The target is an inorganic pyrophosphatase from Verrucomicrobiota, an enzyme that hydrolyzes pyrophosphate to phosphate. The site combines a helical surface, a neighboring strand with accessible backbone groups, and the loops beside them.

Target sequence: MSLVNRIPIGKESPDVINCIIEIPKDTNAKYEYDEDLDIFRLNRCLYSSMRYTSSYGFIPQTFALDNDPLDIVIYNNIPIQTGTLVEVKPIAVLDMTDNGDEDYKIVGVPTSQVREYKSLRDLDAHWVTTTANFFSHYKSLENKEVEVKGWLSKTAAKKIINNAHRRWCDLLHNG

The binder is a 63-residue miniprotein that lays two helices against this site.

Starting sequence: MDEEQRRWIASALRAWLQDVEDELEKIEEENDGEDAEELKAAFIAKSKERYVEFAEELEEAMQ

This is the structural model for those sequences.
Amino acid sequence: MSLVNRIPIGKESPDVINCIIEIPKDTNAKYEYDEDLDIFRLNRCLYSSMRYTSSYGFIPQTFALDNDPLDIVIYNNIPIQTGTLVEVKPIAVLDMTDNGDEDYKIVGVPTSQVREYKSLRDLDAHWVTTTANFFSHYKSLENKEVEVKGWLSKTAAKKIINNAHRRWCDLLHNG
Amino acid sequence: MDEEQRRWIASALRAWLQDVEDELEKIEEENDGEDAEELKAAFIAKSKERYVEFAEELEEAMQ
């Protein structure tokens, strides 16, 4: 059973959830979880000189509209190693599309972090703008149509997570 | 600053305001009337000051 299904979303979902890191902060290496092989693979390096502004991964036991798990970025100062399980509080969403498909990025803050970040109002404005810019441009040399629409609230993040978890539950029970 | 960047800033501020509204509702649900009003007033005052700062910081970061 893959990590997507084996790792629980968390008993306090959507207020506190688990996520699994694919890509550490500050790298241009696009690591991806291969569900069939149950291993992390190097998909490619980004063609641009840009680097991930945050560690990036997925939320287990979720299906987005494209039937991949929801994506998440971690608001913190250090890279988190590929394959690491991190418990986070969701606080926001970056609303975007990739070739017209919904491609939300949930923003989470590690529960182990001493400083409390509750919502967008607590975040560094530079991080907010550079992260939107990163996702808007990181595939620019790859002939992809990415549109970053903007930011959504903590309540929106929790709703999106709940819907994606319900979809995962429905597909397992009805499919 | 282009139209896309203006949209990102506006959305962040709108999302921020939604978070403020949600916190005010939580204060109302979790506290008795007079205490709730004092907590809401303090939160609004802090939020108003932070809103102006955040808007300015977002615009400066985009330059």

All structures and binding outcomes here are computational estimates, and none has been measured. Each candidate is made from, and compared with, the reference, meaning the best design so far. Mutations are always in the binder, and residues numbered above 63 always belong to the target.

## Candidate 1: positions 7, 19, 54 and 61

The mutations are Arg7 to Tyr, Asp19 to Leu, Phe54 to Tyr and Ala61 to Tyr. In the reference, Arg7 and Asp19 hydrogen-bond to the target backbone at Val148 and Lys154 respectively, Phe54 rests on Ala125, and Ala61 meets Thr129. Modeled together, the changes appear to impair binding severely, and no reliable pose emerges. Leucine cannot supply the aspartate's hydrogen bond, but any of the tyrosines could share the blame.

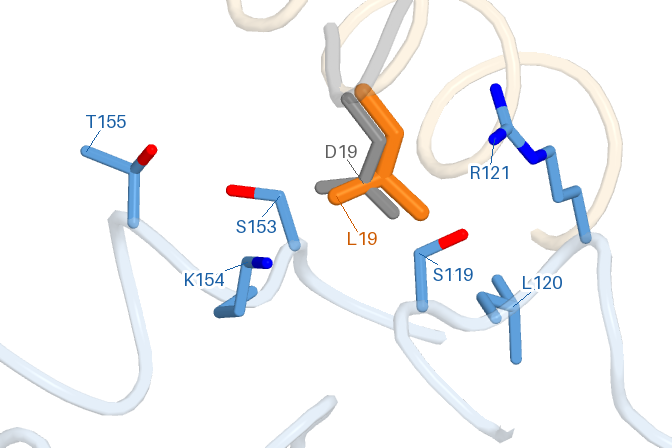
Asp19 to Leu near target Ser119, Ser153 and Lys154, with the old side chain gray, the new one orange and target residues blue. Dashes in these pictures mark polar contacts in a single prediction; the text follows the consensus of the predictions, so the two can differ.

## Candidate 2: positions 15 and 62

Ala15 to Tyr enlarges a residue lying against target Leu152 and Ser153, while Met62 to Tyr replaces a contact with Thr129. When these enter the binder, predicted affinity falls sharply. The binder cannot be placed with confidence, plausibly because a ring does not fit where the methyl group of Ala15 sits.

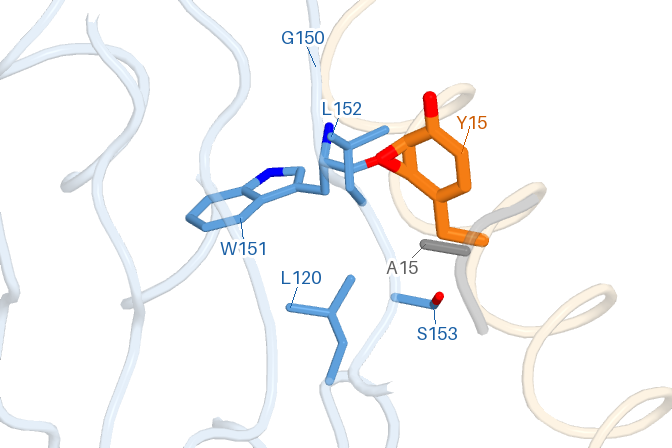
Ala15 to Tyr beside target Trp151, Leu152 and Ser153.

## Candidate 3: positions 7 and 57

Arg7 to Lys alters the partner of the target's Val148 backbone, and Glu57 to Tyr replaces a residue that only grazes Ala125. For this pair, computed binding suffers. Lys7 forms a salt bridge with Glu147, and Tyr57 hydrogen-bonds to His126 and Thr129, yet binder Leu58 and Ala61 lose their packing. The tyrosine may win its contacts by displacing the end of the second helix.

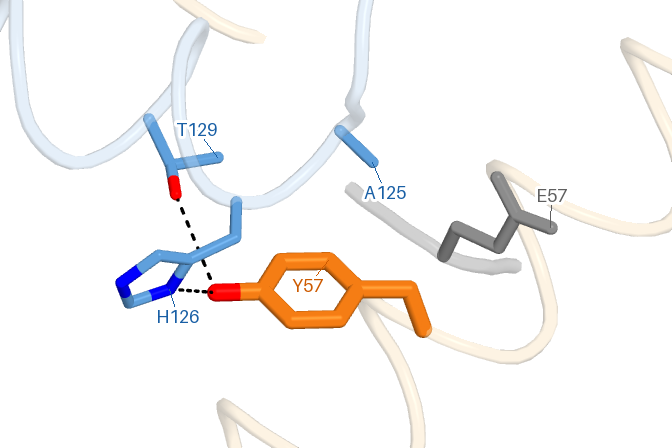
Glu57 to Tyr with target Ala125, His126 and Thr129.

## Candidate 4: positions 4 and 7

Glu4 to Leu and Arg7 to Asn replace side chains that hydrogen-bond to target Ser136 and the Val148 backbone. Carrying both, the modeled complex appears about as stable as the reference, which is retained. Leu4 merely brushes the target, and Asn7 has no lasting contact. The original bonds probably contribute little, as is common where water competes at the rim of an interface.

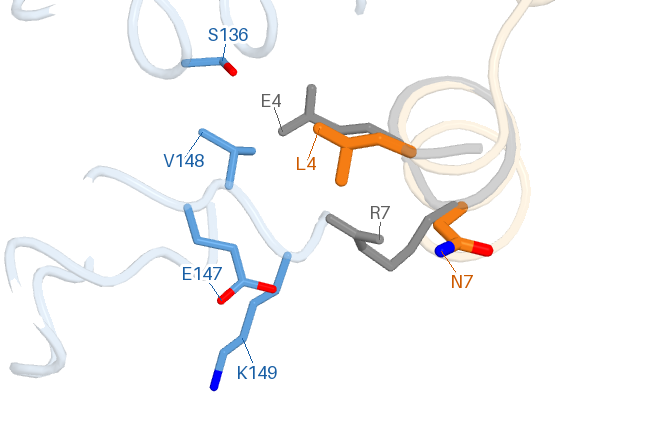
Glu4 to Leu and Arg7 to Asn near target Ser136 and Val148.

## Candidate 5: positions 18 and 19

Gln18 to His accompanies Asp19 to Ser. Both original residues touch target Ser153, and Asp19 also meets Ser119 and bonds to the Lys154 backbone. As modeled, the pair appears to weaken binding. His18 hydrogen-bonds to Ser153, but Ser19 turns to Arg121, and binder Arg50 loses its bond to that residue's backbone. Serine is probably too short to do the aspartate's work at Lys154.

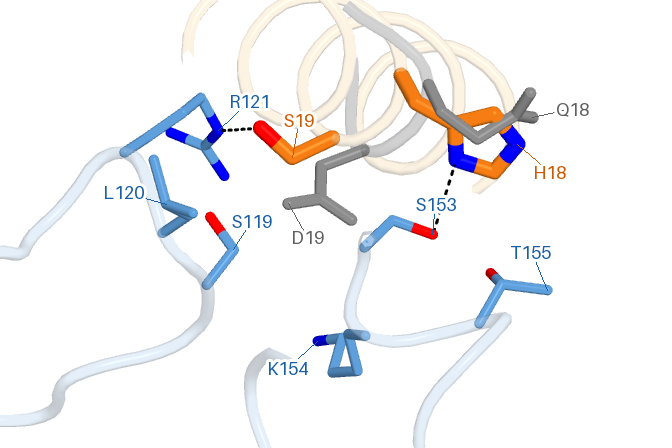
Gln18 to His and Asp19 to Ser among target Arg121, Ser153, Lys154 and Thr155.

## Candidate 6: positions 8, 19, 22 and 58

This candidate combines Trp8 to Tyr, Asp19 to Tyr, Asp22 to Thr and Leu58 to Ser. Trp8 spans target Ala132, Asn133, Ser136 and Val148, the aspartates bond to Lys154 and Thr155, and Leu58 covers Ala125 and Val128. With these substitutions, expected affinity drops steeply. No dependable pose is found, perhaps because both helices give up nonpolar surface at once.

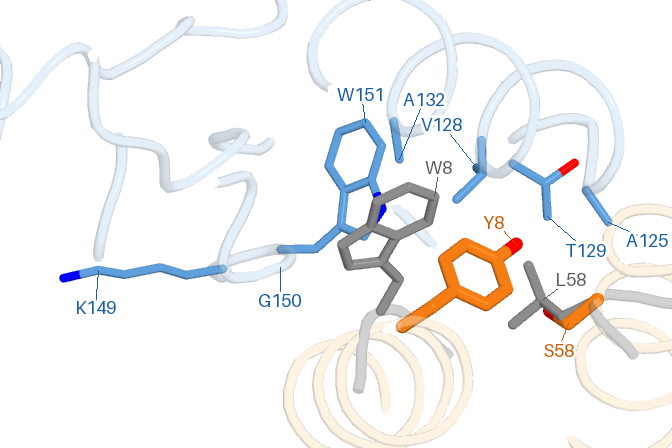
Trp8 to Tyr and Leu58 to Ser, overlaid on the reference pose, near target Ala125, Val128 and Ala132.

## Candidate 7: positions 2 and 43

Asp2 to Ser changes a loop residue with no regular target partner, and Phe43 to Tyr adds a hydroxyl to a ring resting on target Arg121. Here predicted binding improves, and the candidate becomes the reference. Neither new residue holds a steady contact, although binder Ala61 gains packing against Ala125. The contacts do not readily explain the gain.

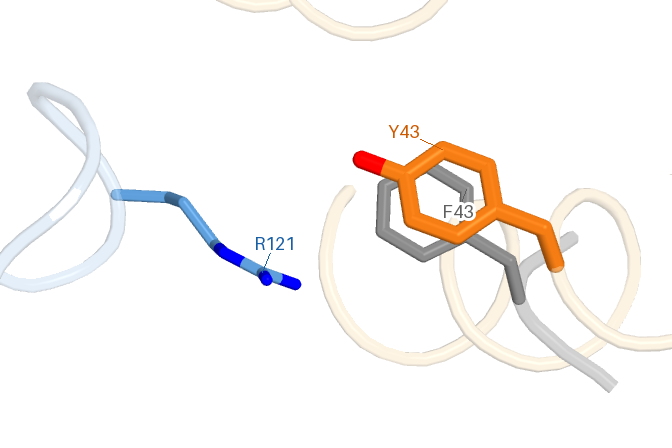
Phe43 to Tyr near target Arg121.

## Candidate 8: positions 12 and 58

Ala12 to Gly removes a methyl group from against target Trp151, and Leu58 to Ile reshapes the side chain over Ala125 and Val128. With both, the computed complex appears far less stable than the reference, and its arrangement is uncertain. Glycine and the β-branched isoleucine each favor a helix less than the residue replaced, so both folding and fit may suffer.

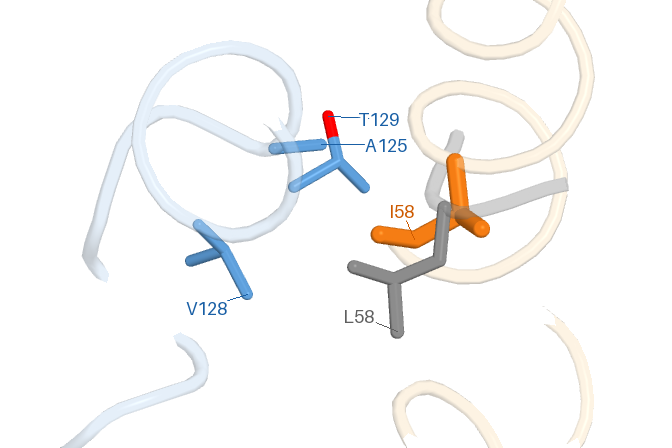
Leu58 to Ile beside target Ala125, Val128 and Thr129.

## Candidate 9: positions 22 and 50

Asp22 to Ala replaces a hydrogen-bond partner of target Thr155. Arg50 to Met replaces a residue that lies along Arg121 and bonds to its backbone. In the model, the pair appears to enhance binding, and both pass into the new reference. Ala22 scarcely reaches Thr155, Met50 keeps the packing and bonds to Arg121 through its own backbone, and binder Gln18 gains a bond to Ser153. Alanine may help by steadying the helix, though its share is not isolated.

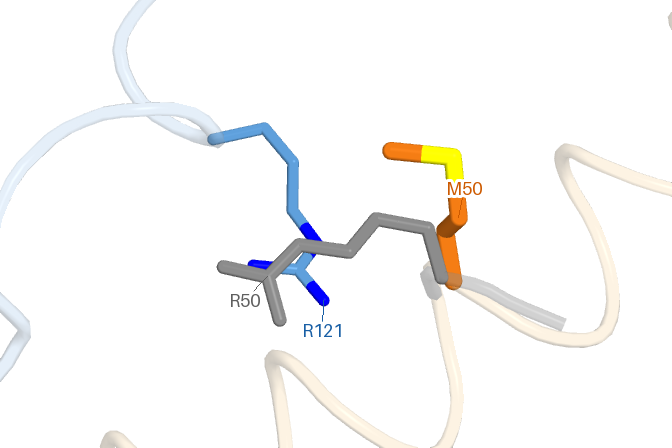
Arg50 to Met alongside target Arg121.

## Candidate 10: positions 16, 18, 50 and 62

The mutations are Trp16 to Phe, Gln18 to Asp, Met50 back to Arg and Met62 to Ala. Trp16 and Met50 lie against target Arg121, Gln18 bonds to Ser153, and Met62 touches Thr129. Once these are in the binder, predicted affinity rises, making this the reference.

Phe16 and Arg50 both press on Arg121, while Asp18 and Ala62 make only glancing contact. Binder Tyr43 and Ser47 now hydrogen-bond to Arg121, although Glu53 loses a salt bridge to it. A better fit around this arginine is a likely reason, and methionine at position 50 is evidently not required.

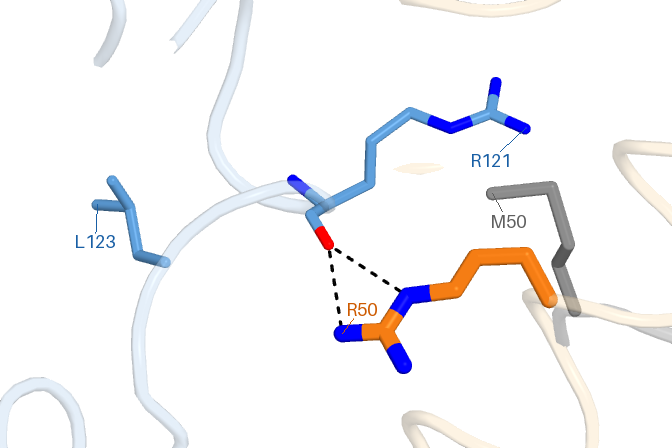
Met50 to Arg with target Arg121 and Leu123.

## Candidate 11: positions 43 and 54

Tyr43 to Glu changes a hydrogen-bond partner of target Arg121, and Phe54 to Val shrinks a residue that now covers Leu120 and Arg121. In this case, modeled binding suffers. Glu43 forms a salt bridge with Arg121, but binder Ser47 loses its bond there, and Val54 falls short of Leu120. The charge pair seemingly cannot repay those losses.

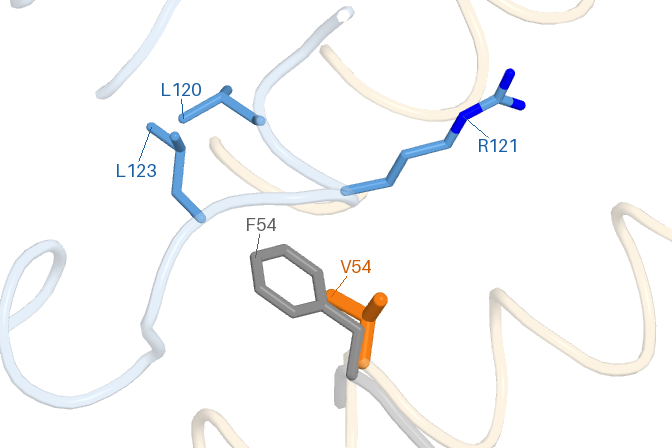
Phe54 to Val near target Leu120, Arg121 and Leu123.

## Candidate 12: positions 8, 43, 54 and 61

Trp8 to Leu comes with Tyr43 to Trp, Phe54 to Lys and Ala61 to His. Trp8 bridges the target's helix and strand, Tyr43 and Phe54 engage Arg121, and Ala61 meets Ala125 and His126. Bearing these changes, the predicted complex looks much less stable than the reference.

Leu8 still touches Val148 but lacks the indole's backbone hydrogen bond and its reach to the helix. Trp43 packs on Arg121 without bonding to it, Lys54 trades Leu120 for backbone hydrogen bonds, and His61 keeps the same neighbors. The loss of aromatic packing at positions 8 and 54 is the likeliest cost.

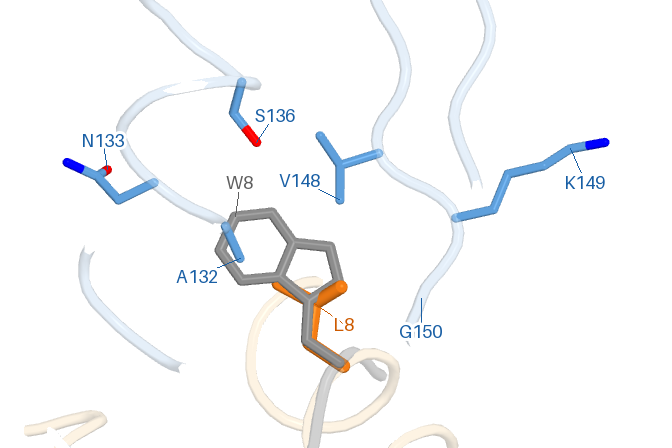
Trp8 to Leu among target Ala132, Asn133, Ser136 and Val148.

## Candidate 13: positions 15, 18, 19 and 61

Ala15 to Ser, Asp18 to Glu and Asp19 to Ser alter residues gathered around target Ser153, while Ala61 to Ser alters the contact with Ala125 and His126. Modeled as a set, they appear to impair binding greatly. Ser15, Glu18 and Ser61 all gain hydrogen bonds, but Ser19 loses the bond to the Lys154 backbone. New polar groups must shed water to bind, so they may offer too little to offset the missing aspartate.

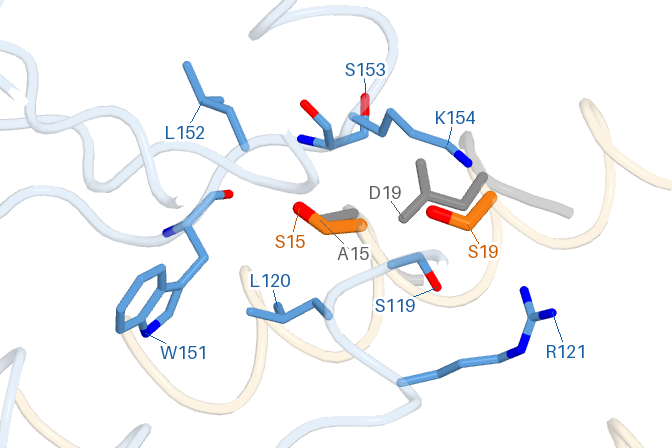
Ala15 to Ser and Asp19 to Ser along target Trp151, Ser153 and Lys154.

## Candidate 14: positions 17, 43, 47 and 62

The mutations are Leu17 to Ser, Tyr43 to Glu, Ser47 to Arg and Ala62 to Leu. Leu17 has no consistent target contact, Tyr43 and Ser47 bond to Arg121, and Ala62 skims Thr129. When the binder takes these on, computed affinity falls. Leu62 settles against Thr129, but Glu43 and Arg47 disengage. Binder Arg50 gains a salt bridge with Asp122 while approaching the like charge of Arg121. Disruption around Arg121 probably outweighs the gains.

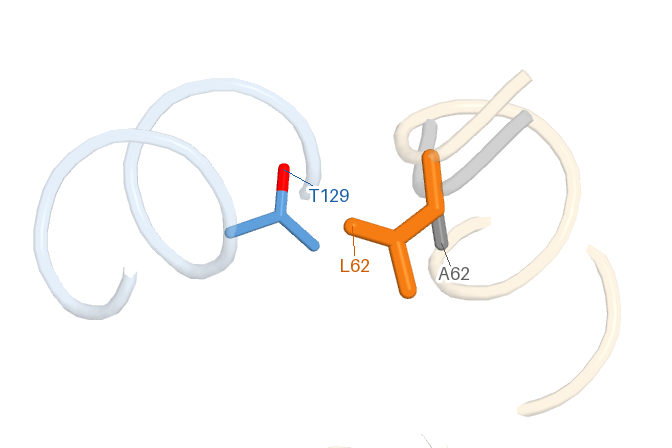
Ala62 to Leu beside target Thr129.

## Candidate 15: positions 16, 54, 58 and 61

Phe16 to Trp and Phe54 to Ile change rings touching target Arg121, while Leu58 to Pro and Ala61 to Asp change neighbors of Ala125. For this combination, predicted binding suffers badly, leaving no trustworthy pose. Proline is the chief suspect, since it lacks the amide hydrogen that a helix needs, but it is not tested alone.

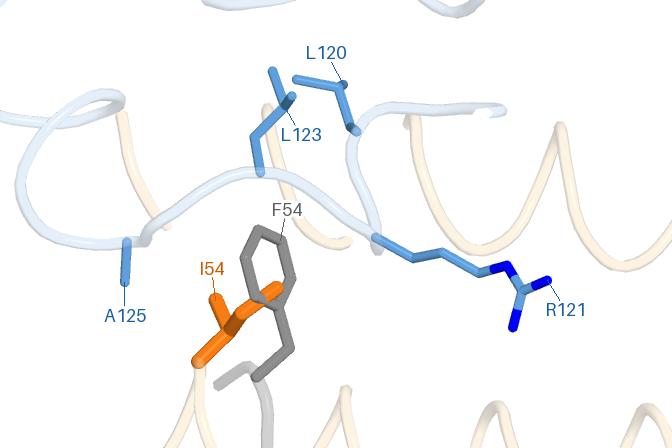
Phe54 to Ile near target Leu120, Arg121 and Ala125.

## Candidate 16: positions 11, 12, 15 and 22

This candidate carries Ser11 to Ala, Ala12 to Leu, Ala15 to Ile and Ala22 to Arg. Ser11 bonds to the backbone of target Trp151, Ala12 and Ala15 sit against the stretch from Trp151 to Ser153, and Ala22 grazes Thr155. So altered, the modeled complex appears far less stable than the reference, and its contacts cannot be assigned reliably. Added bulk may hold the helix off the strand just as the serine's bond is removed.

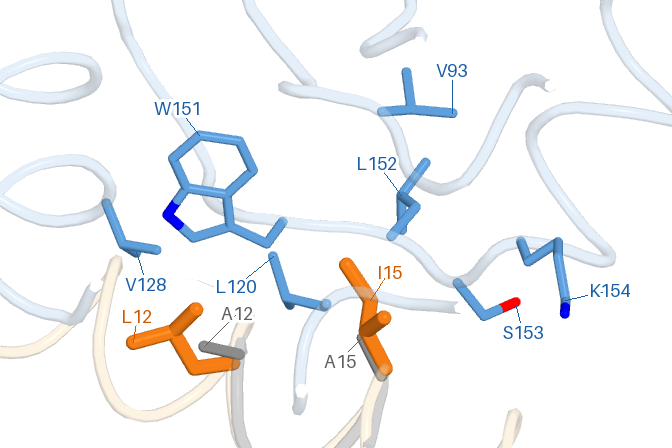
Ala12 to Leu and Ala15 to Ile, overlaid on the reference pose, near target Trp151, Leu152 and Ser153.

## Candidate 17: positions 15, 16, 18 and 43

Ala15 to Tyr and Asp18 to Ser replace neighbors of target Ser153, while Phe16 to Lys and Tyr43 to Lys replace partners of Arg121. In the model, these appear to weaken binding drastically, and no convincing pose results. Crowding at position 15 and repulsion between the lysines and Arg121 are both plausible causes.

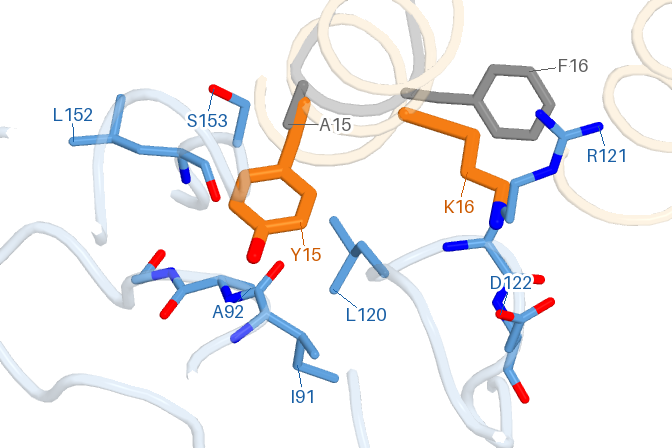
Ala15 to Tyr and Phe16 to Lys, overlaid on the reference pose, near target Arg121, Leu152 and Ser153.

## The design and its site

Candidate 10 is the best overall and is predicted to bind far better than the start. It carries Asp2 to Ser, Trp16 to Phe, Gln18 to Asp, Asp22 to Ala, Phe43 to Tyr and Met62 to Ala.

Final sequence: MSEEQRRWIASALRAFLDDVEAELEKIEEENDGEDAEELKAAYIAKSKERYVEFAEELEEAAQ

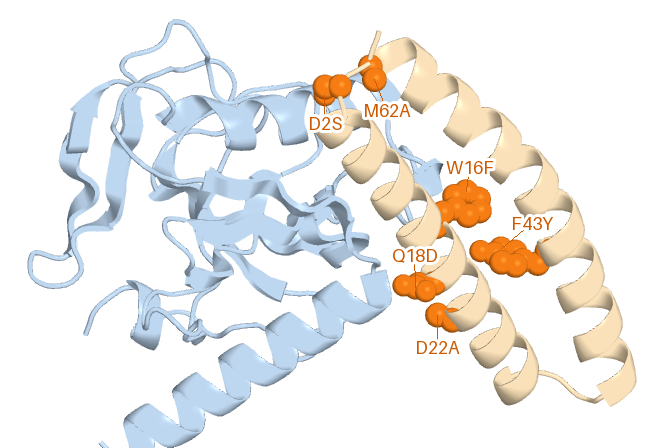
The final complex, with the target pale blue, the binder pale orange and side chains that differ from the start as orange spheres.

Because every candidate combines mutations, preferences at single positions remain inferences. On the binder's first helix, the predictions favor Trp8 spanning the target's helix and strand, Ser11 and Asp19 bonding to target backbone, and alanines at positions 12 and 15, where the chains come close. Positions 4 and 7 look more tolerant.

Around target Arg121, they favor aromatic packing from Phe16 and Phe54, neutral hydrogen-bond partners at Tyr43 and Ser47, and a long side chain at position 50. Leu58 and Ala61 complete the interface with compact nonpolar contacts near target Ala125.

The predictions disfavor bulk at positions 12 and 15, the loss of Trp8 or Asp19, added charges around Arg121, and helix-weakening residues on the binding face. They also give little reward to new hydrogen bonds or salt bridges that come at the expense of existing packing or the central backbone bonds.